# Fitting an antibody to a DUF2344 domain-containing protein

Our target is a DUF2344 domain-containing protein from Candidatus Omnitrophota, or possibly one domain of it: MSICYDATFHKKGEMVYISHLDLMTLFRRAIRRAALPFVLTGGFTPRVKISIPRALKLGRESNREEMSFWLTEEMPAERIAELMNRELPEGIRVVEIHEGCGTKRG

Our starting binder is an antibody Fv: VH: EVTLKESGPALVKPTQTLTLTCTFSGFSLIKTGVGTGWIRQPPGKALEWLANIEINNEKKYNPSLKNRLTISKDTSKNQVVLTMTNMDPVDTATYYCARLDRTSFGVWGQGTMVTVSS VL: DIQMTQSPSSLSASVGDRVTITCLASEDIYNDLAWYQQKPGKAPKLLIYAADNLYSGVPSRFSGSGSGTDYTLTISSLQPEDFATYYCQQNAKFPFTFGGGTKVEIK

Structure prediction before any mutation:
Amino acid sequence: MSICYDATFHKKGEMVYISHLDLMTLFRRAIRRAALPFVLTGGFTPRVKISIPRALKLGRESNREEMSFWLTEEMPAERIAELMNRELPEGIRVVEIHEGCGTKRG
Amino acid sequence: EVTLKESGPALVKPTQTLTLTCTFSGFSLIKTGVGTGWIRQPPGKALEWLANIEINNEKKYNPSLKNRLTISKDTSKNQVVLTMTNMDPVDTATYYCARLDRTSFGVWGQGTMVTVSS
Amino acid sequence: DIQMTQSPSSLSASVGDRVTITCLASEDIYNDLAWYQQKPGKAPKLLIYAADNLYSGVPSRFSGSGSGTDYTLTISSLQPEDFATYYCQQNAKFPFTFGGGTKVEIK
Repeated sequence: MSICYDATFHKKGEMVYISHLDLMTLFRRAIRRAALPFVLTGGFTPRVKISIPRALKLGRESNREEMSFWLTEEMPAERIAELMNRELPEGIRVVEIHEGCGTKRG
Repeated sequence: EVTLKESGPALVKPTQTLTLTCTFSGFSLIKTGVGTGWIRQPPGKALEWLANIEINNEKKYNPSLKNRLTISKDTSKNQVVLTMTNMDPVDTATYYCARLDRTSFGVWGQGTMVTVSS
Repeated sequence: DIQMTQSPSSLSASVGDRVTITCLASEDIYNDLAWYQQKPGKAPKLLIYAADNLYSGVPSRFSGSGSGTDYTLTISSLQPEDFATYYCQQNAKFPFTFGGGTKVEIK
């Protein structure tokens, strides 16, 4: 019982130097603090289930970085973005959310 | 299949206000937070970006037209609306709406020709 | 505003030719560049996003390259259906701006 979401986010300012692991931690923390109905990973050390499949290029701003996250129930995409962006630091901002991962997009 | 369709008048008199509606099919603006933009093309000329409406009602306008443009969306109707005031014959163009995908215009409507003349 | 200078403005080519179209931005756009194809009477079609990513359903003979201010669209072997006008577009900074277009004509 999980719904996958794909998100596009901006990376700007001092956040251009964030490591991949720190970015994962940052998004997991934001999702928890936003009180989204997140899905946990399995295993002995469950974490908020997210995916950032491509490491960001250090030192470069970007308008189009991608990540995925999973929720236990549907929510309006604009509400998800509002709640997440409130908890994200300056320089990281979600700008697109699509319900359904791996969905063919024209 | 995701499609977009522009609707509005084909003929507008100078000084009138143009209202164009973009309607999405095969895609829900409630379930997905994506940007929608409007782009126009005068006959035989290059494309010109007009405005975007993005997630959480973030709006961006071409500064050369800023005072004339208003963009809005109604997610319950799967619609985005552009209003352009004080139309002039130089505004005669085909008007397109398009959906953003990873910040590029991935899906376009077929366009609607708007002629501005007396 | 970021000015996009596209060259050439037109070219004539034969089926099977390698075609290269260039787009020069007035400042660094950090690979936030798209290429569109437009045929007469039709809406533009996205070919390449983020400088070098092939959009879904686009033939592999199309490719994008470049960085900084200099960007290139390449058609490796021109097909009859590729005769069209091509536009580059930056989405790095407001306002979003298009190049002037490159018309690819049959020789």

The site spans target strand residues, notably R93 through E99, a helix carrying A77, E78 and A81, and loops that include N63, R64 and E74. I call antibody residues heavy-chain or light-chain and number each chain sequentially, without an antibody numbering scheme.

Every structure and binding effect here is a computed prediction, not an experimental finding. We compare each candidate with the working design, meaning the best so far.

## Heavy-chain CDR-H2 and CDR-H3

The heavy-chain E58W variant is predicted to bind far worse than the working design. The glutamate, in CDR-H2, forms a salt bridge with target R93. Tryptophan removes the charge and adds a bulky ring, and the antibody can no longer be placed reliably on the target. Either change could be responsible, and we keep the glutamate.

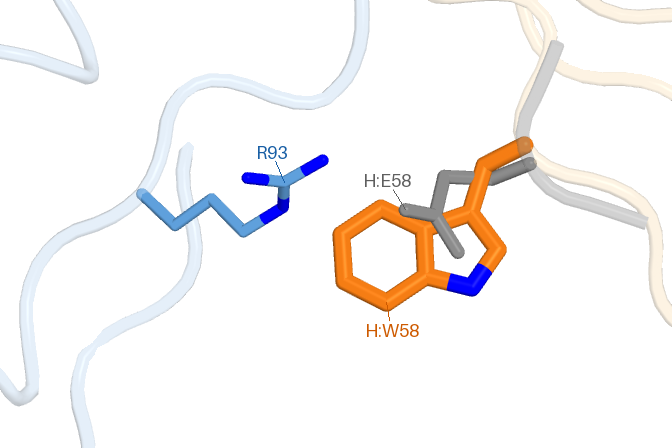
Heavy-chain E58W overlaid on the earlier pose near target R93, with the old side chain gray, the new one orange and the target blue. Here and below, any dashes link polar atoms that lie close in one sampled model; the discussion ignores those that don't recur across predictions.

Should heavy-chain G106T be adopted, we expect the target to be held more weakly. This CDR-H3 glycine has no lasting contact with the target, and the variant's position is uncertain, so contacts offer no explanation. Perhaps the loop needs a backbone shape that a branched threonine resists.

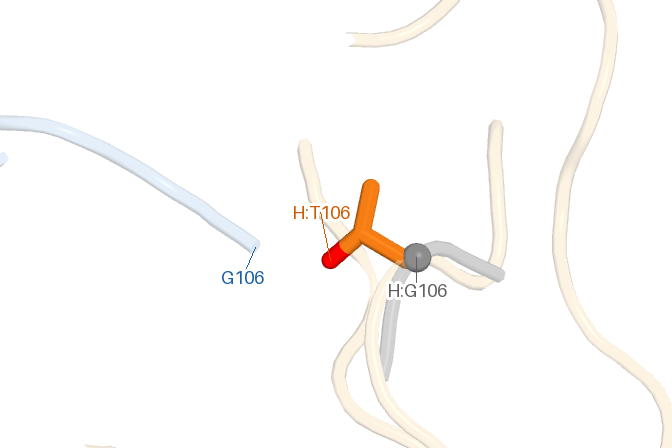
Heavy-chain G106T overlaid on the earlier pose, with the target's own G106.

## CDR-H1 and the target strand

Under heavy-chain G33D together with light-chain Y55P, predicted binding is severely impaired. The glycine makes a backbone-to-backbone hydrogen bond with target I97, while the tyrosine, in CDR-L2, has no regular partner on the target. No dependable complex emerges. Aspartate may fit poorly or proline may distort its loop, and this candidate cannot separate the two.

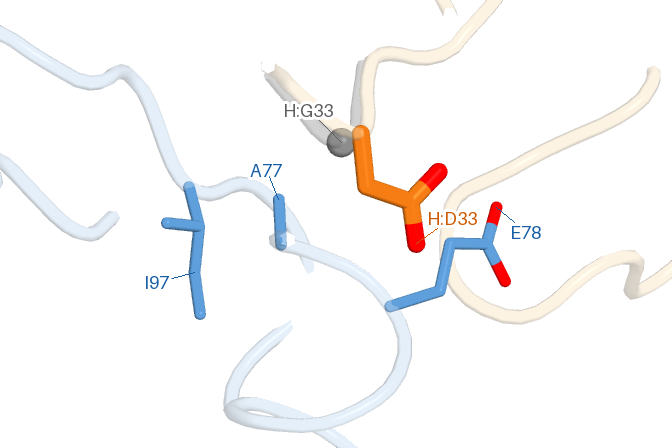
Heavy-chain G33D overlaid on the earlier pose, with target A77, E78 and I97.

Consider heavy-chain G33E alone, which greatly worsens modelled binding. Where glycine bonds to target I97, glutamate leaves us without a trustworthy arrangement. Backbones that pair this closely probably leave little space for a long side chain, and target E96 and E99 already make the neighborhood acidic.

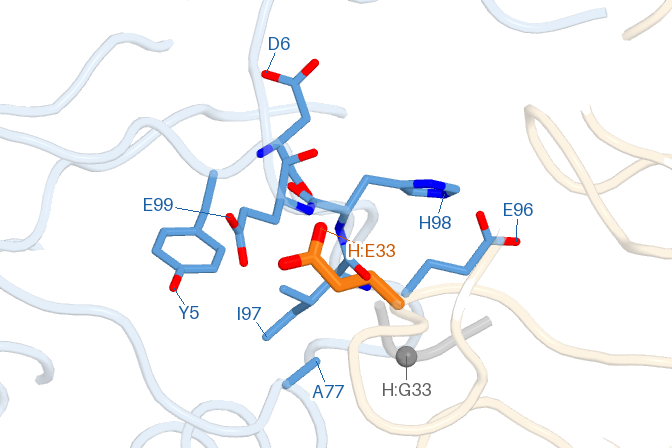
Heavy-chain G33E overlaid on the earlier pose, with target residues including A77, E96, I97 and E99.

Introducing heavy-chain G33R is predicted to lower binding sharply. Again the complex is too uncertain to say what becomes of the bond to target I97. A positive charge might seem suited to an acidic surface, but both charges fare badly, which points toward size as the shared problem. Our working design is still the starting antibody.

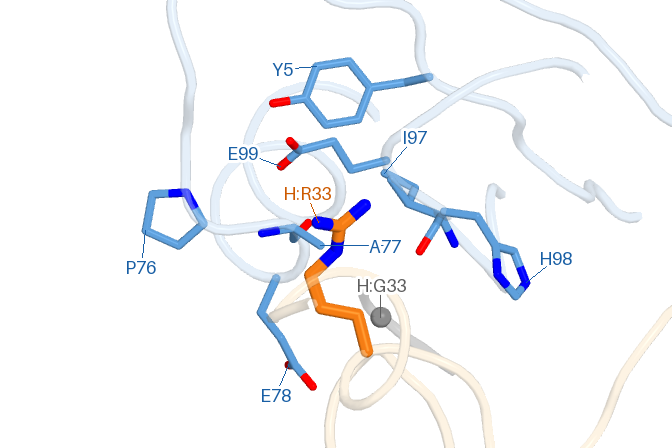
Heavy-chain G33R overlaid on the earlier pose, with target residues including A77, E78, I97 and E99.

## Light-chain CDR-L3

The light-chain A92Q variant outperforms the working design in predicted binding. Alanine uses its backbone to hydrogen-bond with target N63, and glutamine does the same. A longer polar side chain may suit this polar target loop, but the unchanged contact does not explain the gain. We carry A92Q forward.

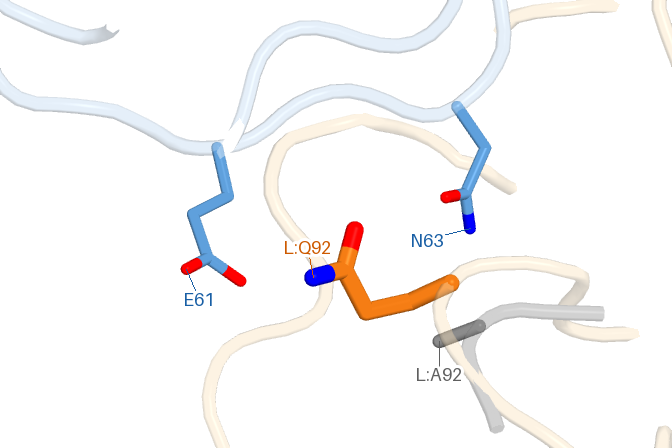
Light-chain A92Q with target E61 and N63.

## The loops around target V95 and E96

Should heavy-chain I55Y and R99H be adopted together, the target is expected to be held far more weakly. The isoleucine lies against target E78 and A81 on the helix and V95, E96 and I97 on the strand, whereas the arginine only grazes target G106. The variant has no clear binding position. I suspect the tyrosine is too large for the space between helix and strand, though the pair alone cannot establish that.

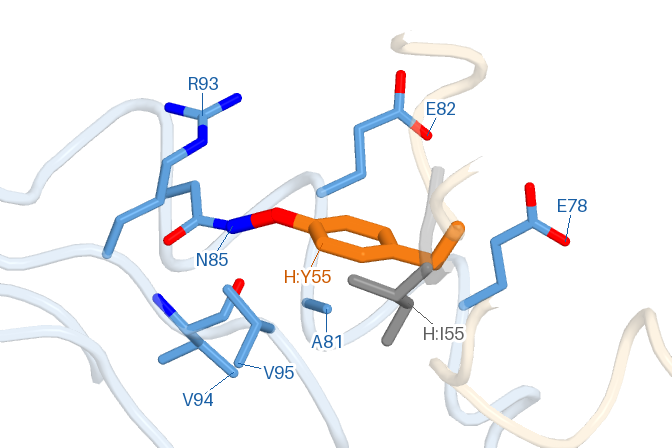
Heavy-chain I55Y with target residues including E78, A81, R93 and V95.

Under heavy-chain R102Y and light-chain Y30L, computed binding is badly impaired. In the working design, the arginine's backbone hydrogen-bonds to target E96, its charge sits near the similarly charged target R105, and the light-chain tyrosine rests against target R60. The mutations remove that possible repulsion, yet yield no convincing complex. Either original side chain may matter, and both stay.

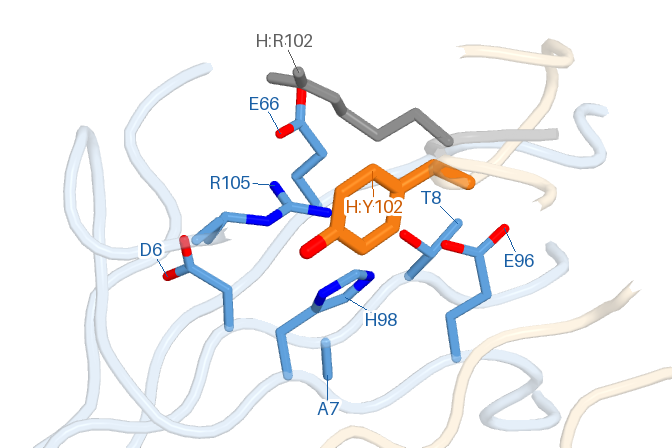
Heavy-chain R102Y overlaid on the earlier pose, with target residues including D6, E66, E96 and R105.

## The heavy chain along the helix and strand

Consider heavy-chain T32Y, which leaves predicted binding about where it is. Threonine sits against target H98, and so does tyrosine, while the backbone hydrogen bond between heavy-chain I30 and target A77 disappears. There seems to be room for a ring here but no net benefit, so we keep threonine.

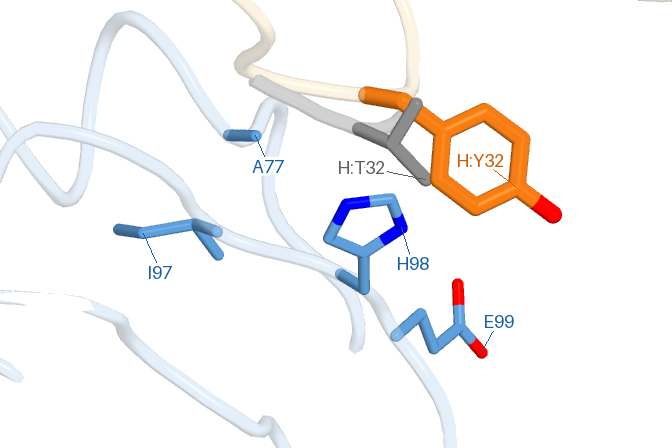
Heavy-chain T32Y with target A77, I97, H98 and E99.

Introducing heavy-chain K31Y is expected to leave binding essentially intact. Lysine's salt bridge with target E74 gives way to tyrosine packing against target M75 and P76. Elsewhere, heavy-chain R99 gains a hydrogen bond to the backbone of target R105. It looks like an even trade, and the working design keeps its lysine.

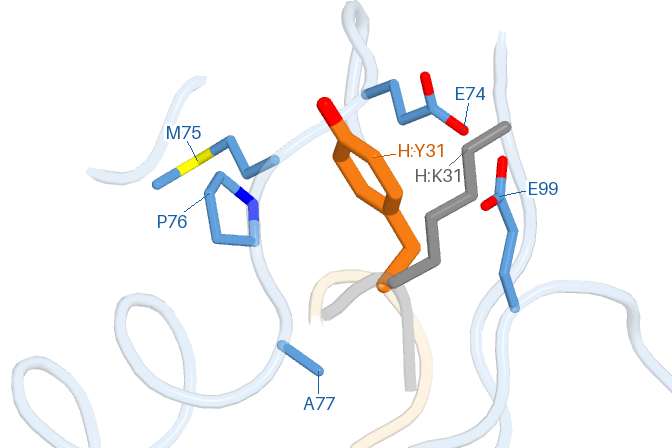
Heavy-chain K31Y with target E74, M75, P76, A77 and E99.

The candidate with heavy-chain G33W and I55H falls far short of the working design in modelled binding. These mutations alter both the glycine bonded to target I97 and the isoleucine lying between helix and strand, and we cannot assign new contacts with confidence. Tryptophan may crowd the paired backbones, and polar histidine may replace isoleucine poorly. We cannot divide the blame.

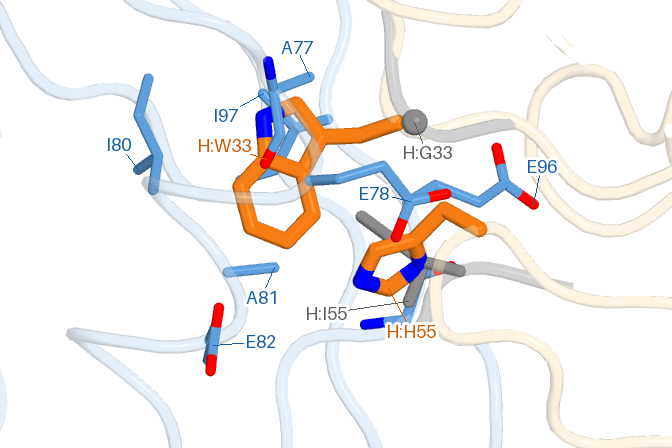
Heavy-chain G33W and I55H overlaid on the earlier pose, with target residues including A77, E78, A81, V95 and I97.

Should heavy-chain I30A be adopted, the target is predicted to be held about as tightly. Isoleucine's backbone hydrogen-bonds to that of target A77, whereas alanine merely brushes target P76. As with heavy-chain T32Y, the bond goes without an evident cost, suggesting that it is dispensable in this setting. With nothing gained, isoleucine stays.

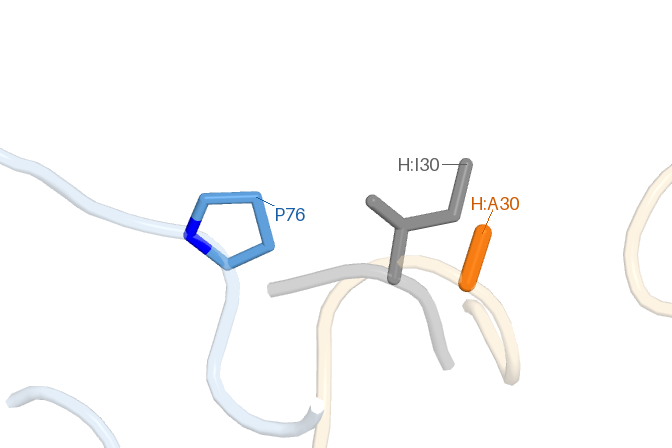
Heavy-chain I30A with target P76.

Under heavy-chain R99H alone, predicted binding is preserved. Arginine's glancing contact with target G106 goes, and histidine finds no consistent partner. Heavy-chain T103 moves its packing from target N63 to R64, light-chain Q92 gains a hydrogen bond to the backbone of target E61, and heavy-chain K31 loses its salt bridge with target E74.

We do not keep this mutation, but it helps us read its earlier pairing with heavy-chain I55Y. Since R99H is tolerated alone, the tyrosine is the likelier cause of that large loss.

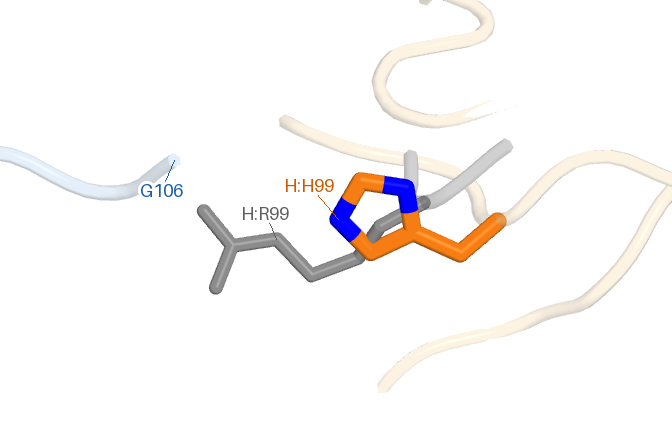
Heavy-chain R99H with target G106.

Consider heavy-chain G33A, which greatly improves predicted binding. Alanine retains the backbone hydrogen bond with target I97 and adds packing against target A77 and E78. Nearby, heavy-chain K31 now engages target E99 through a backbone hydrogen bond, packing and a salt bridge, although heavy-chain I55 gives up its packing against target E78, A81 and I97.

Why alanine, when glutamate and arginine do so poorly, as do the pairs containing aspartate or tryptophan? My reading is that there is a small gap beside the helix, which a methyl group fills and the larger side chains overfill. Alanine may also steady the loop, since it allows fewer backbone shapes than glycine. G33A joins light-chain A92Q in the working design.

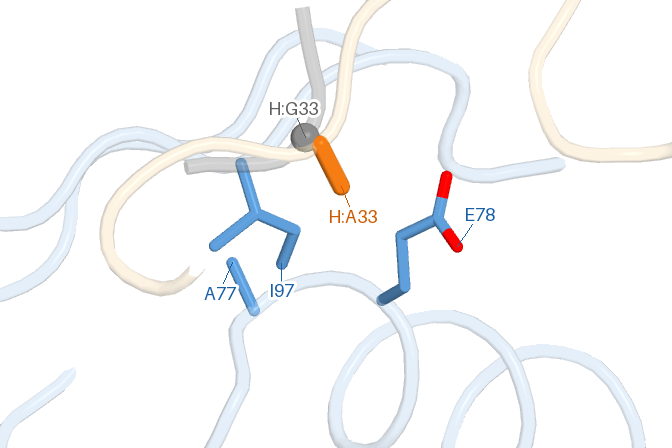
Heavy-chain G33A with target A77, E78 and I97.

## CDR-H3 beside target E96

Introducing heavy-chain T103E is predicted to lower binding steeply. Threonine lies against target R64, and its backbone hydrogen-bonds to target E96. Glutamate instead touches target N63 and V95, loses that bond, and brings its negative charge close to E96. The antibody shifts on the target, and heavy-chain K31 loses its salt bridge with target E74. Charge repulsion is a plausible cause, and we leave this mutation behind.

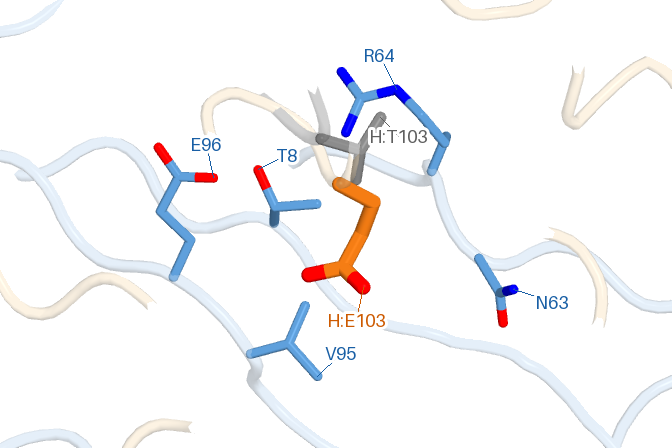
Heavy-chain T103E with target T8, N63, R64, V95 and E96.

The candidate with heavy-chain D101Y and T103M outperforms the working design in computed binding. At position 101, an aspartate close to the negative charge of target E96 becomes a tyrosine resting against target H98. At position 103, methionine keeps the backbone bond to E96 and the contact with target R64, and also reaches target H10 and N63.

Around them, new packing appears between heavy-chain I30 and target E74, heavy-chain E54 and target V95, and heavy-chain R102 and target D6. That arginine is no longer close to target R105, and heavy-chain T32 loses touch with target H98. Less repulsion and broader packing by uncharged side chains could explain the gain, but neither mutation is tested alone. We carry both forward.

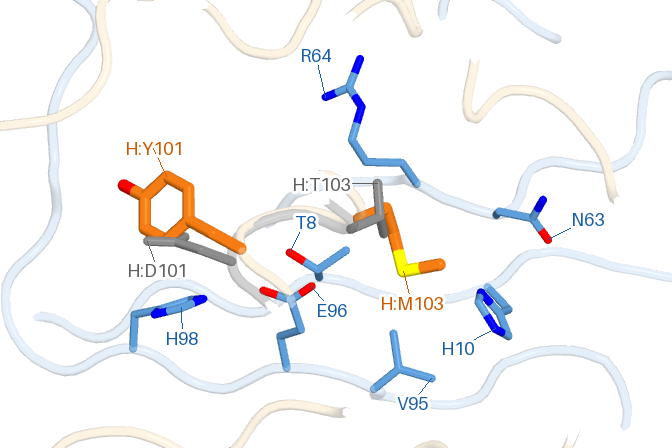
Heavy-chain D101Y and T103M with target residues including H10, N63, R64, E96 and H98.

## The whole interface

The best design overall combines heavy-chain G33A, D101Y and T103M with light-chain A92Q. It is predicted to bind far better than the starting antibody, and its interface is modelled with confidence.

Here is its sequence: VH: EVTLKESGPALVKPTQTLTLTCTFSGFSLIKTAVGTGWIRQPPGKALEWLANIEINNEKKYNPSLKNRLTISKDTSKNQVVLTMTNMDPVDTATYYCARLYRMSFGVWGQGTMVTVSS VL: DIQMTQSPSSLSASVGDRVTITCLASEDIYNDLAWYQQKPGKAPKLLIYAADNLYSGVPSRFSGSGSGTDYTLTISSLQPEDFATYYCQQNQKFPFTFGGGTKVEIK

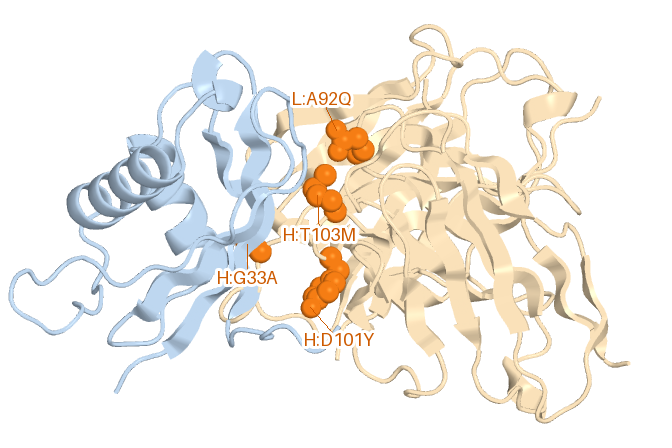
The final complex, with the target pale blue, the antibody pale orange and the side chains that differ from the start as orange spheres.

So what does this target want? The predictions favor a CDR-H1 that lies close enough to bond with the backbone of target I97 and E99, with alanine at heavy-chain 33 fitted against the helix. Heavy-chain positions 30 to 32 seem more forgiving, at least as tested before that alanine is in place.

In CDR-H3, they favor the uncharged pair of tyrosine at heavy-chain 101 and methionine at 103, with backbone bonds from 102 and 103 to target E96. Heavy-chain R102 supplies a positive charge that, in the final model, pairs with target D6 and E66.

Across the target's polar loop, they favor glutamine at light-chain 92, which in that model hydrogen-bonds to target K57 as well as N63. Beside it, light-chain Y30 lies against target K57 and R60, and light-chain D32 forms salt bridges with target K57 and R64.

The predictions argue against large or charged side chains at heavy-chain 33, glutamate at 103, tryptophan in place of E58 and threonine in place of G106. Less directly, because the evidence comes from paired mutations, they favor keeping light-chain Y30 and avoiding aromatic replacements for heavy-chain I55 and R102.